An isoleucine on an exposed loop is the most distinctive feature of this site: a greasy side chain that much of the binder gathers around. It belongs to a bacterial DUF5666 domain-containing protein, the target here. The binder is a 94-residue helical miniprotein. Everything below is computed, not measured: a structure prediction model supplies the poses, and comparing its interface scores supplies each effect.

Target sequence: MNGSTPSLLAALTLAVGVSACTPTPPPAPPPGAQPAGEDAVKIQGQLTTEGVECQALRAEDGTLYTLLGDLAGLKAGERVIVEGTPVQISICQQGTTIQVQQITRRPPGD

Starting binder sequence: GEEELEELIDQIVRFAVRIIRRLVKNERQLRRAIRFFRRKVRRFVRRRPKFFRRLVEYLRSLSEEEREELLEQIAQQFYYKFEEAFRRFLRENQ

This is the structural model for those sequences.
Amino acid sequence: MNGSTPSLLAALTLAVGVSACTPTPPPAPPPGAQPAGEDAVKIQGQLTTEGVECQALRAEDGTLYTLLGDLAGLKAGERVIVEGTPVQISICQQGTTIQVQQITRRPPGD
Amino acid sequence: GEEELEELIDQIVRFAVRIIRRLVKNERQLRRAIRFFRRKVRRFVRRRPKFFRRLVEYLRSLSEEEREELLEQIAQQFYYKFEEAFRRFLRENQ
Repeated sequence: MNGSTPSLLAALTLAVGVSACTPTPPPAPPPGAQPAGEDAVKIQGQLTTEGVECQALRAEDGTLYTLLGDLAGLKAGERVIVEGTPVQISICQQGTTIQVQQITRRPPGD
Repeated sequence: GEEELEELIDQIVRFAVRIIRRLVKNERQLRRAIRFFRRKVRRFVRRRPKFFRRLVEYLRSLSEEEREELLEQIAQQFYYKFEEAFRRFLRENQ
């Protein structure tokens, strides 16, 4: 005796509302004002005179950065550690620009 | 054109007012500080018109919230770039 239970399966068609959901678009990336904790980077390098509009930082891996913010009086020639957030669009127009949150002098040999 | 860049300059300065207001003591000093800052931003922008015209076009592609966030960021960048000159100006205008 085959159980003809197709009507029971039809009564459980709970998926009707689900298939009509178009996925919401992914959230737009946050504007470039993200808090430092999510996009913050830590860069070791040397302040140089390579910058045209902004203070340059040559990282130990050779990457060129430009810095905006309070540099704590540090000048070209200093070895430093910079913590800050990259900006997407920068008036410096050179290298990757970092909005500085903290900068400290790093002695040689570290 | 020129009109687009002047509108951008005005927008940048408007967002910078939030920073500048915290640094000045009274309305007269505020008006002078805004005029000084605007002059610095205008000179910088007009030296690099291709970059700032592209910025204008990019701002138009953003939502209003995203545009405001980017303009606030740009205003902060200009503030930090000109900070030493601005602080000197404030000392001379106390």

That isoleucine is the target's Ile91. In the starting model it meets the binder's Phe44 (helix 2), Phe52 (helix 3), and Ile74, Gln77, Phe78 and Lys81 (helix 4). Nearby, the target's Glu53 pairs with the binder's Arg48 and Lys81, and Gln77 hydrogen-bonds to the target's backbone at Ile89 and Ile91. Each trial changes the working design, the best binder so far.

## Trial 1: R47K + E66K + F78Y

R47K on helix 2 joins E66K and F78Y on helix 4. Together they are predicted to destabilize the complex, so the working design stays as it was. Lys47 gains a salt bridge with the target's Glu53, and residue 66 has no steady contact either way. Tyr78 still covers Ile91, but the binder's Ile74 loses its hold there. Tyrosine's added hydroxyl may suit this greasy spot poorly.

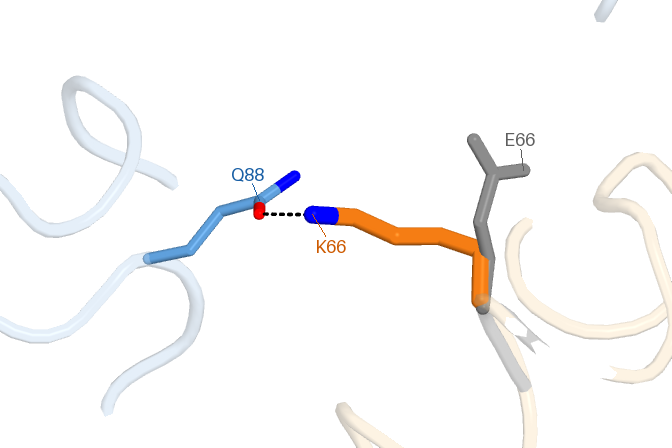
Close-up of E66K near the target's Gln88, with the old side chain in gray, the new one in orange and the target in blue. In every panel, a dashed line is a polar contact in that particular model; only those that persist from model to model count as bonds in the text.

## Trial 2: R53Y

R53Y swaps a charged side chain on helix 3 for an aromatic one. It is predicted to leave stability about where it was, and it is not carried forward. Neither Arg53 nor Tyr53 has a steady contact with the target, which probably explains the small effect, although the pose moves somewhat.

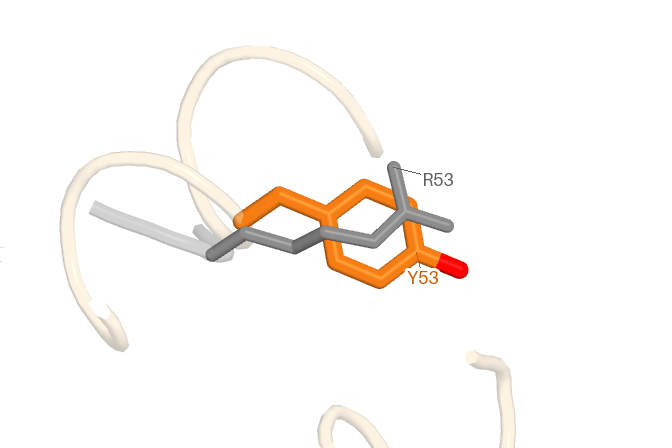
Close-up of R53Y, with no target residue close enough to be drawn.

## Trial 3: F44L + F51Y + Y58L

This trial combines F44L on helix 2 with F51Y and Y58L on helix 3. The model expects the trio to destabilize the complex, and the working design is kept. Leu44 still meets Glu53 but no longer Ile91, and Leu58 only grazes Ile89, where Tyr58 had packed. Tyr51 keeps Gln93 and adds a hydrogen bond to the backbone of Ser90. Elsewhere, the binder's Arg48 and Lys81 both lose their salt bridges with Glu53, a likely part of the cost.

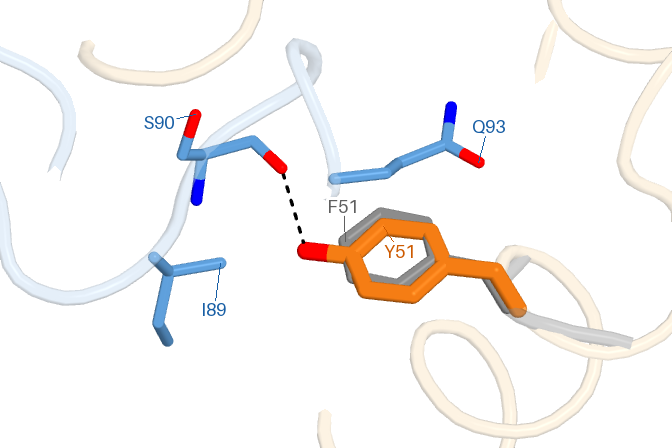
Close-up of F51Y beside the target's Ile89, Ser90 and Gln93.

## Trial 4: E69A + I74L + F78L

All three replacements, E69A, I74L and F78L, lie on helix 4. As a set they are predicted to destabilize the complex and are dropped. Ala69 is too short to keep Glu69's contact with the target's Pro31, and Leu74 touches Ile91 only lightly, where Ile74 had packed firmly. Leu78 still covers Ile91. The lost packing at 69 and 74 may explain the result, but the trial cannot separate them.

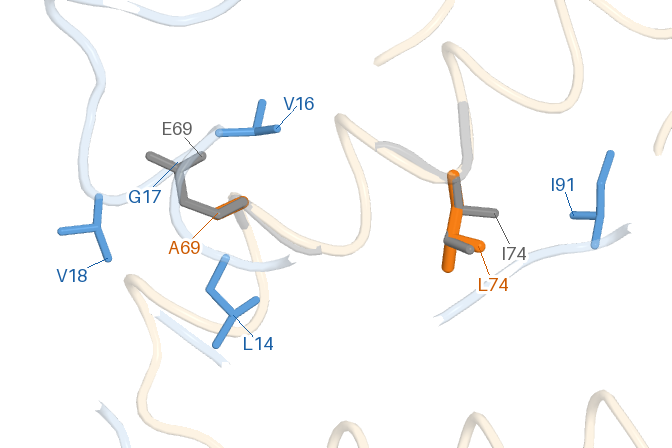
Close-up of E69A and I74L, with the target's Leu14, Val16, Gly17, Val18 and Ile91.

## Trial 5: F44I + R48N + E69N

F44I sits on helix 2, R48N on the loop that follows, and E69N on helix 4. Their combined effect is predicted to be close to neutral, so the working design does not change. Ile44 gives up Ile91 but keeps Glu53, and Asn69 loses Pro31. Asn48 trades Arg48's salt bridge for hydrogen bonds to Glu53 and Gln93. Gains and losses may be cancelling out.

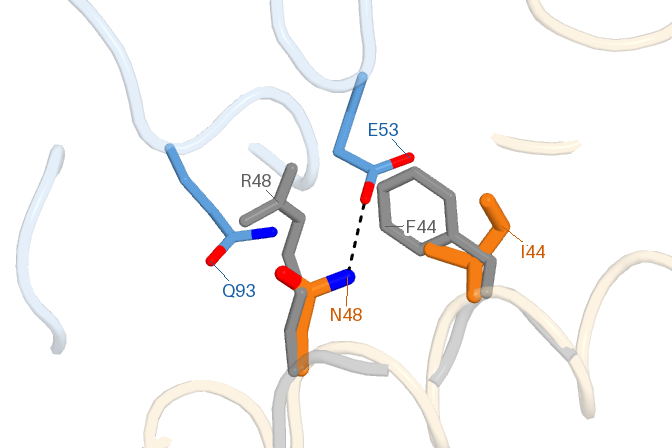
Close-up of R48N and F44I beside the target's Glu53 and Gln93.

## Trial 6: R48N + F51M + F78Q

R48N returns, now with F51M on helix 3 and F78Q on helix 4. This combination is predicted to destabilize the complex strongly, and it is rejected. The model no longer settles on a reliable placement for the binder, so there are no new contacts to compare. One plausible reason is that Gln78 puts a polar group where Phe78 had rested on greasy Ile91, though the trial does not isolate it.

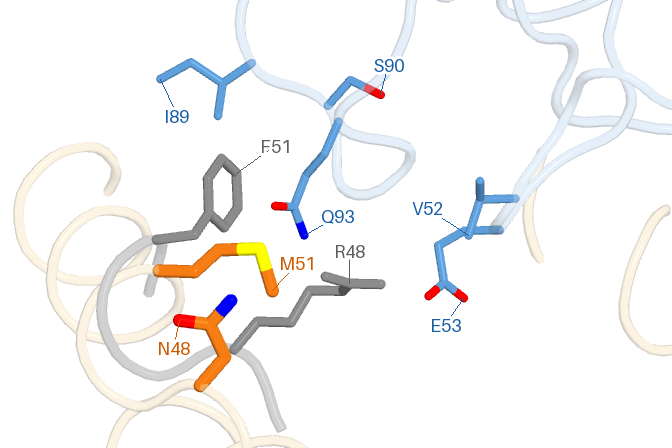
Close-up of F51M and R48N, with the target's Val52, Glu53, Ile89, Ser90 and Gln93.

## Trial 7: Q77V

Q77V is a single replacement in the middle of helix 4. It is predicted to destabilize the complex severely, and the working design keeps Gln77. That glutamine packs on the target's Leu68 and Ile91 while its side chain hydrogen-bonds to the backbone of Ile89 and Ile91. Valine's side chain cannot form hydrogen bonds, which likely matters here: the model again finds no dependable pose.

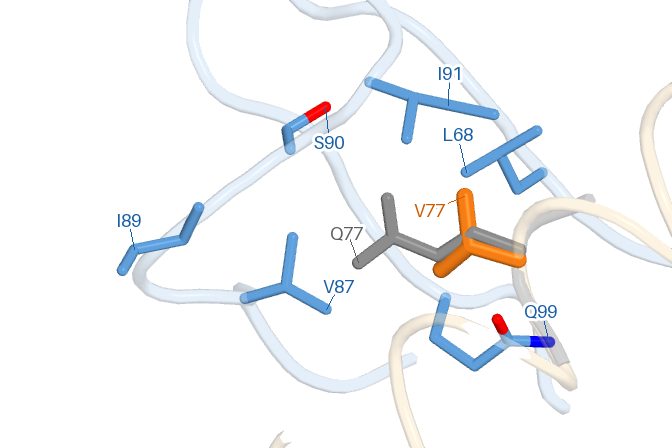
Close-up of Q77V among the target's Leu68, Val87, Ile89, Ser90, Ile91 and Gln99.

## Trial 8: R48N

Here R48N, on the loop between helices 2 and 3, is tried alone. It is predicted to stabilize the complex by a large margin, and Asn48 joins the working design. Arg48 had a salt bridge with Glu53; Asn48 hydrogen-bonds to both Glu53 and Gln93 and packs on the latter. A compact polar side chain seems to suit this pair of polar neighbors, even though Lys81 loses its own salt bridge with Glu53 in the new pose.

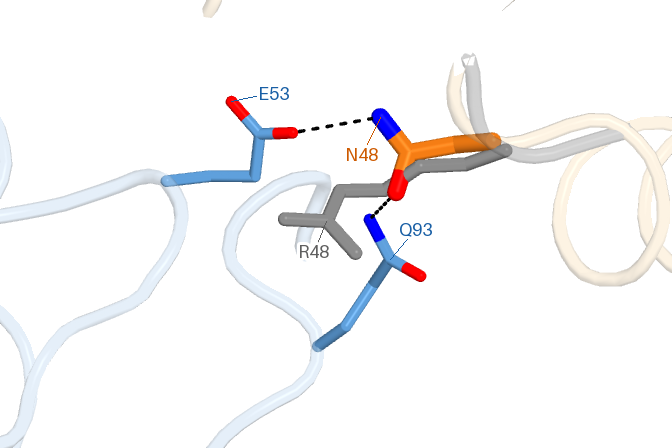
Close-up of R48N beside the target's Glu53 and Gln93.

## Trial 9: R53Y + Q73N + E83I

R53Y on helix 3 comes back alongside Q73N and E83I on helix 4. The three are predicted to stabilize the complex further, and all are carried forward. Tyr53 still lacks a steady contact. Asn73 lightly touches Val87 and Ile89, Ile83 lightly touches Gly69 and Asp70, and the binder's Phe51 now also packs on Ser90. Removing Glu83's negative charge near Asp70 may help, but no single replacement can claim the gain.

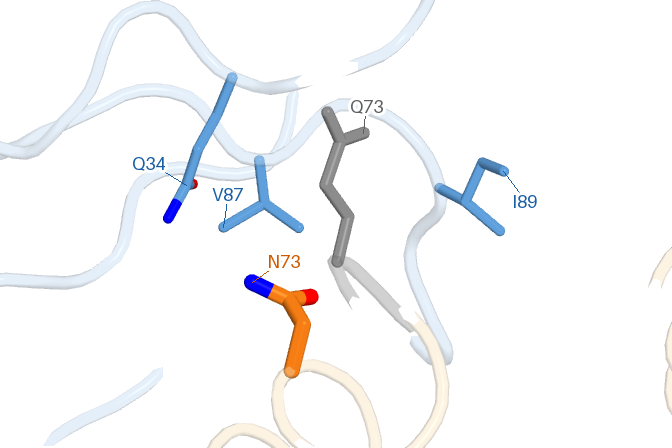
Close-up of Q73N near the target's Gln34, Val87 and Ile89.

## Trial 10: F51M + F78L + I83V

F51M on helix 3 is combined with F78L and I83V on helix 4. The model predicts a less stable complex, so the working design stands. Met51 keeps Ile91 and Gln93 but loses Ser90, and Asn48 stops packing on Gln93. Leu78 holds Ile91, Val83 packs on Asp70, and Lys81 regains its salt bridge with Glu53. Losing the aromatic ring at 51 is a reasonable suspect, not a proven one.

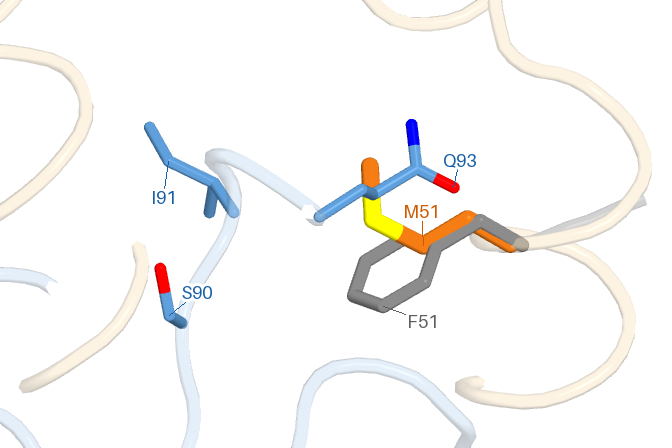
Close-up of F51M beside the target's Ser90, Ile91 and Gln93.

## Trial 11: Q76M

Q76M changes a polar residue on helix 4 to a greasy one. Stability is predicted to be essentially unaffected, and Gln76 stays. Neither side chain makes steady contact with the target, so a small effect is unsurprising.

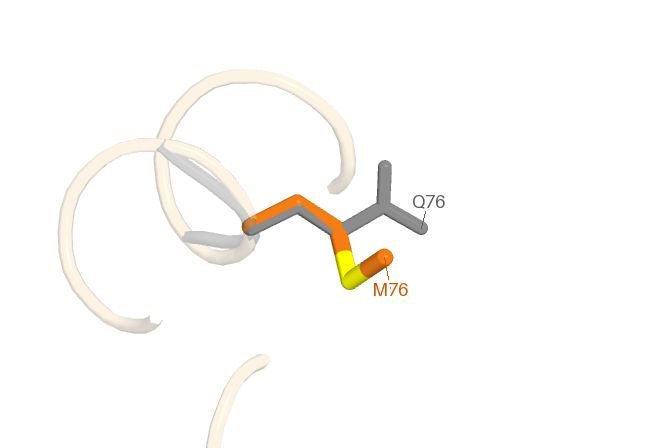
Close-up of Q76M, with no target residue close enough to be drawn.

## Trial 12: F78M + Y80M + R87I

F78M, Y80M and R87I are spread along helix 4. Together they are predicted to be roughly neutral, and none is adopted. Met78 still packs on Ile91. Met80 keeps Leu68 and Gly69 but loses Gln99, and Ile87 gives up Arg87's salt bridge with Asp70. Meanwhile, Gln76 gains a hydrogen bond to Gln99, and Ile83 and Glu84 pack more closely on Gly69 and Asp70. These shifts may offset one another.

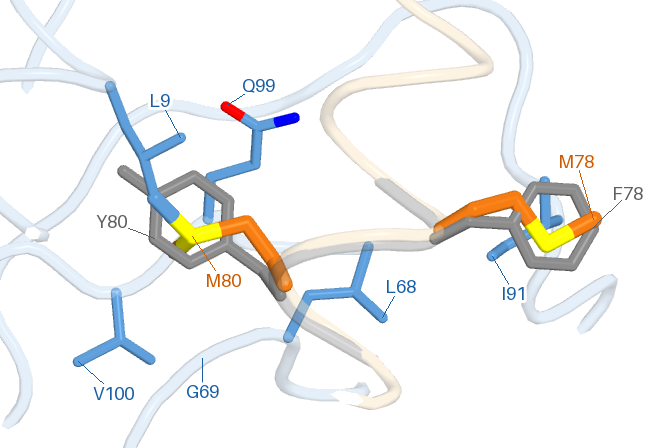
Close-up of Y80M and F78M, with the target's Leu9, Leu68, Gly69, Ile91, Gln99 and Val100.

## Trial 13: F52I + Y58L + I83V

F52I and Y58L fall on helix 3, I83V on helix 4. The predicted stability hardly moves, and the working design is retained. Ile52 loses a faint contact with Ile91, and Leu58 again only brushes Ile89. Val83 packs on Asp70 and Lys81 recovers its salt bridge with Glu53, which may make up for the weaker greasy contacts.

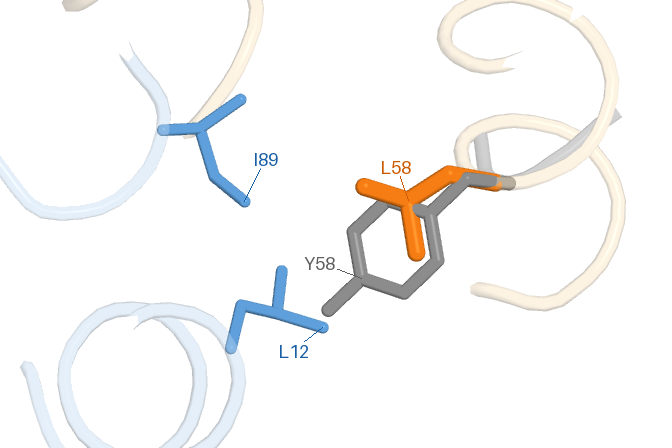
Close-up of Y58L beside the target's Leu12 and Ile89.

## Trial 14: N48H + F78L + Y80L

N48H is on the loop, with F78L and Y80L on helix 4. This set is also predicted to be about neutral and is not kept. His48 retains the hydrogen bonds to Glu53 and Gln93 but no longer packs on Gln93. Leu78 stays on Ile91, and Leu80 holds Leu68, Gly69 and Gln99 just as Tyr80 did. That is probably because its contacts there need a greasy surface more than a ring.

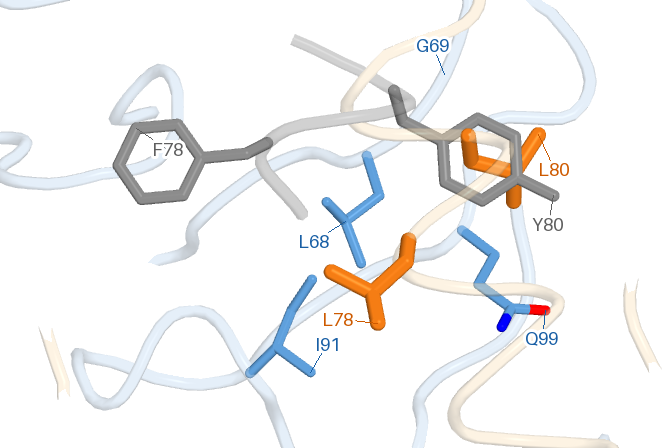
Close-up of Y80L and F78L beside the target's Leu68, Gly69, Ile91 and Gln99.

## Trial 15: F51L

F51L tests helix 3's Phe51 on its own. It is predicted to destabilize the complex strongly, so Phe51 remains. The phenylalanine reaches Ser90, Ile91 and Gln93; Leu51 keeps only Gln93, and Asn48 stops packing there too. The smaller side chain, without a ring, probably covers too little of this loop.

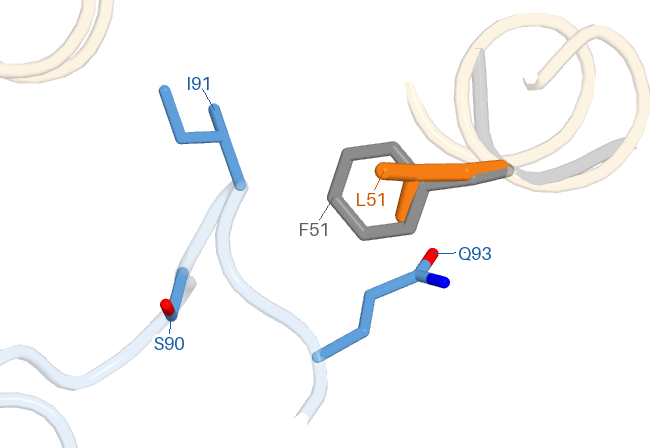
Close-up of F51L beside the target's Ser90, Ile91 and Gln93.

## Trial 16: Y80L + F82Y + E84Y

Y80L, F82Y and E84Y all lie toward the end of helix 4. The trio is predicted to stabilize the complex, and all three enter the working design. Leu80 preserves Tyr80's contacts, while Tyr82 makes no steady one. Tyr84 packs on Asp70, hydrogen-bonds to it, and also hydrogen-bonds to the backbone of Leu71, Ala72 and Gly73. Replacing a negative side chain beside Asp70 with a neutral one is a likely benefit, though E84Y is never tested alone.

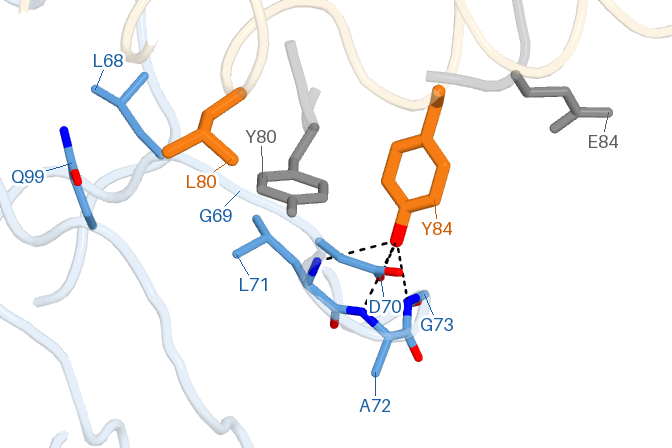
Close-up of Y80L and E84Y, with the target's Leu68, Gly69, Asp70, Leu71, Ala72, Gly73 and Gln99.

## Trial 17: R14E + R54S + Q76M

R14E on helix 1, R54S on helix 3 and Q76M on helix 4 make up this trial. Their predicted effect is negligible, and the working design is unchanged. Residues 14 and 54 have no steady contact before or after, and residue 76 only skims Gln99 in both versions.

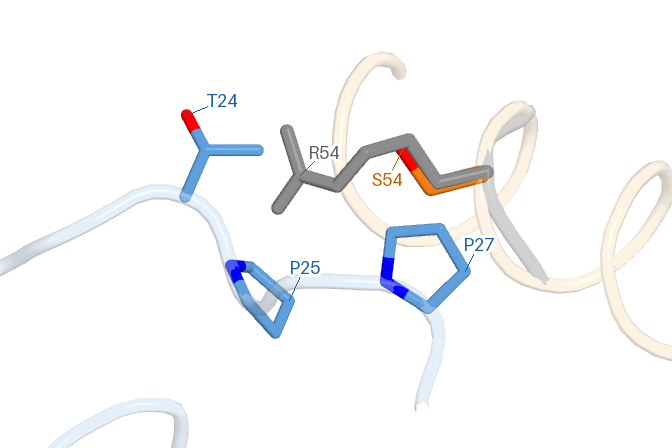
Close-up of R54S near the target's Thr24, Pro25 and Pro27.

## The final design

The best design is the one reached in trial 16. It carries R48N, R53Y, Q73N, Y80L, F82Y, E83I and E84Y, and is predicted to form a far more stable complex than the starting binder.

Final binder sequence: GEEELEELIDQIVRFAVRIIRRLVKNERQLRRAIRFFRRKVRRFVRRNPKFFYRLVEYLRSLSEEEREELLENIAQQFYLKYIYAFRRFLRENQ

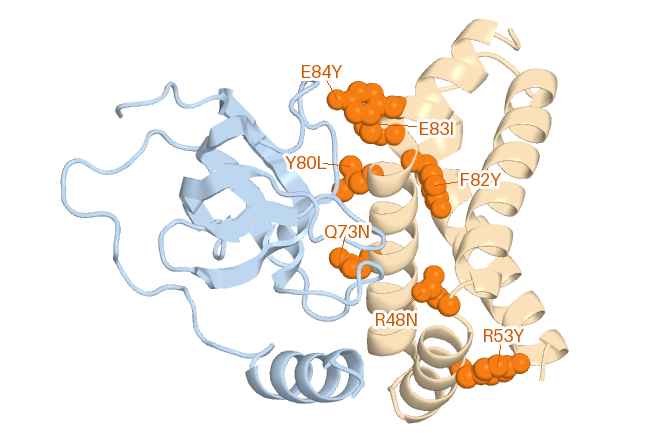
The whole final complex, target in pale blue and binder in pale orange, with side chains that differ from the start as orange spheres.

## What this target wants from a binder

The predictions favor a greasy center around the target's Ile89 and Ile91. Position 51 most clearly wants phenylalanine: leucine alone is costly, and methionine appears only in sets that do worse. Position 78 accepts leucine or methionine in neutral sets, while tyrosine and glutamine appear only in losing ones. Phe44, Tyr58, Leu70 and Ile74 complete this patch, with less certain demands.

Within it, keep Gln77, whose side chain reaches the target's backbone; valine there is strongly disfavored. Beside Glu53 and Gln93, position 48 favors a compact polar residue: asparagine clearly beats arginine, and histidine is tolerated in a neutral set. Arg47 and Lys81 can add positive charge facing Glu53, though the Lys81 salt bridge comes and goes without tracking the outcome.

At the edge, position 80 needs a greasy side chain but not a ring. Near Asp70, the predictions lean toward Tyr84 and away from negative charge at 83 and 84, with the caveat that those replacements were only tested in company. Arg87 pairs with Asp70, yet losing it in a mixed set costs little. Positions with no steady contact, such as 14, 54 and 76, offer little to gain.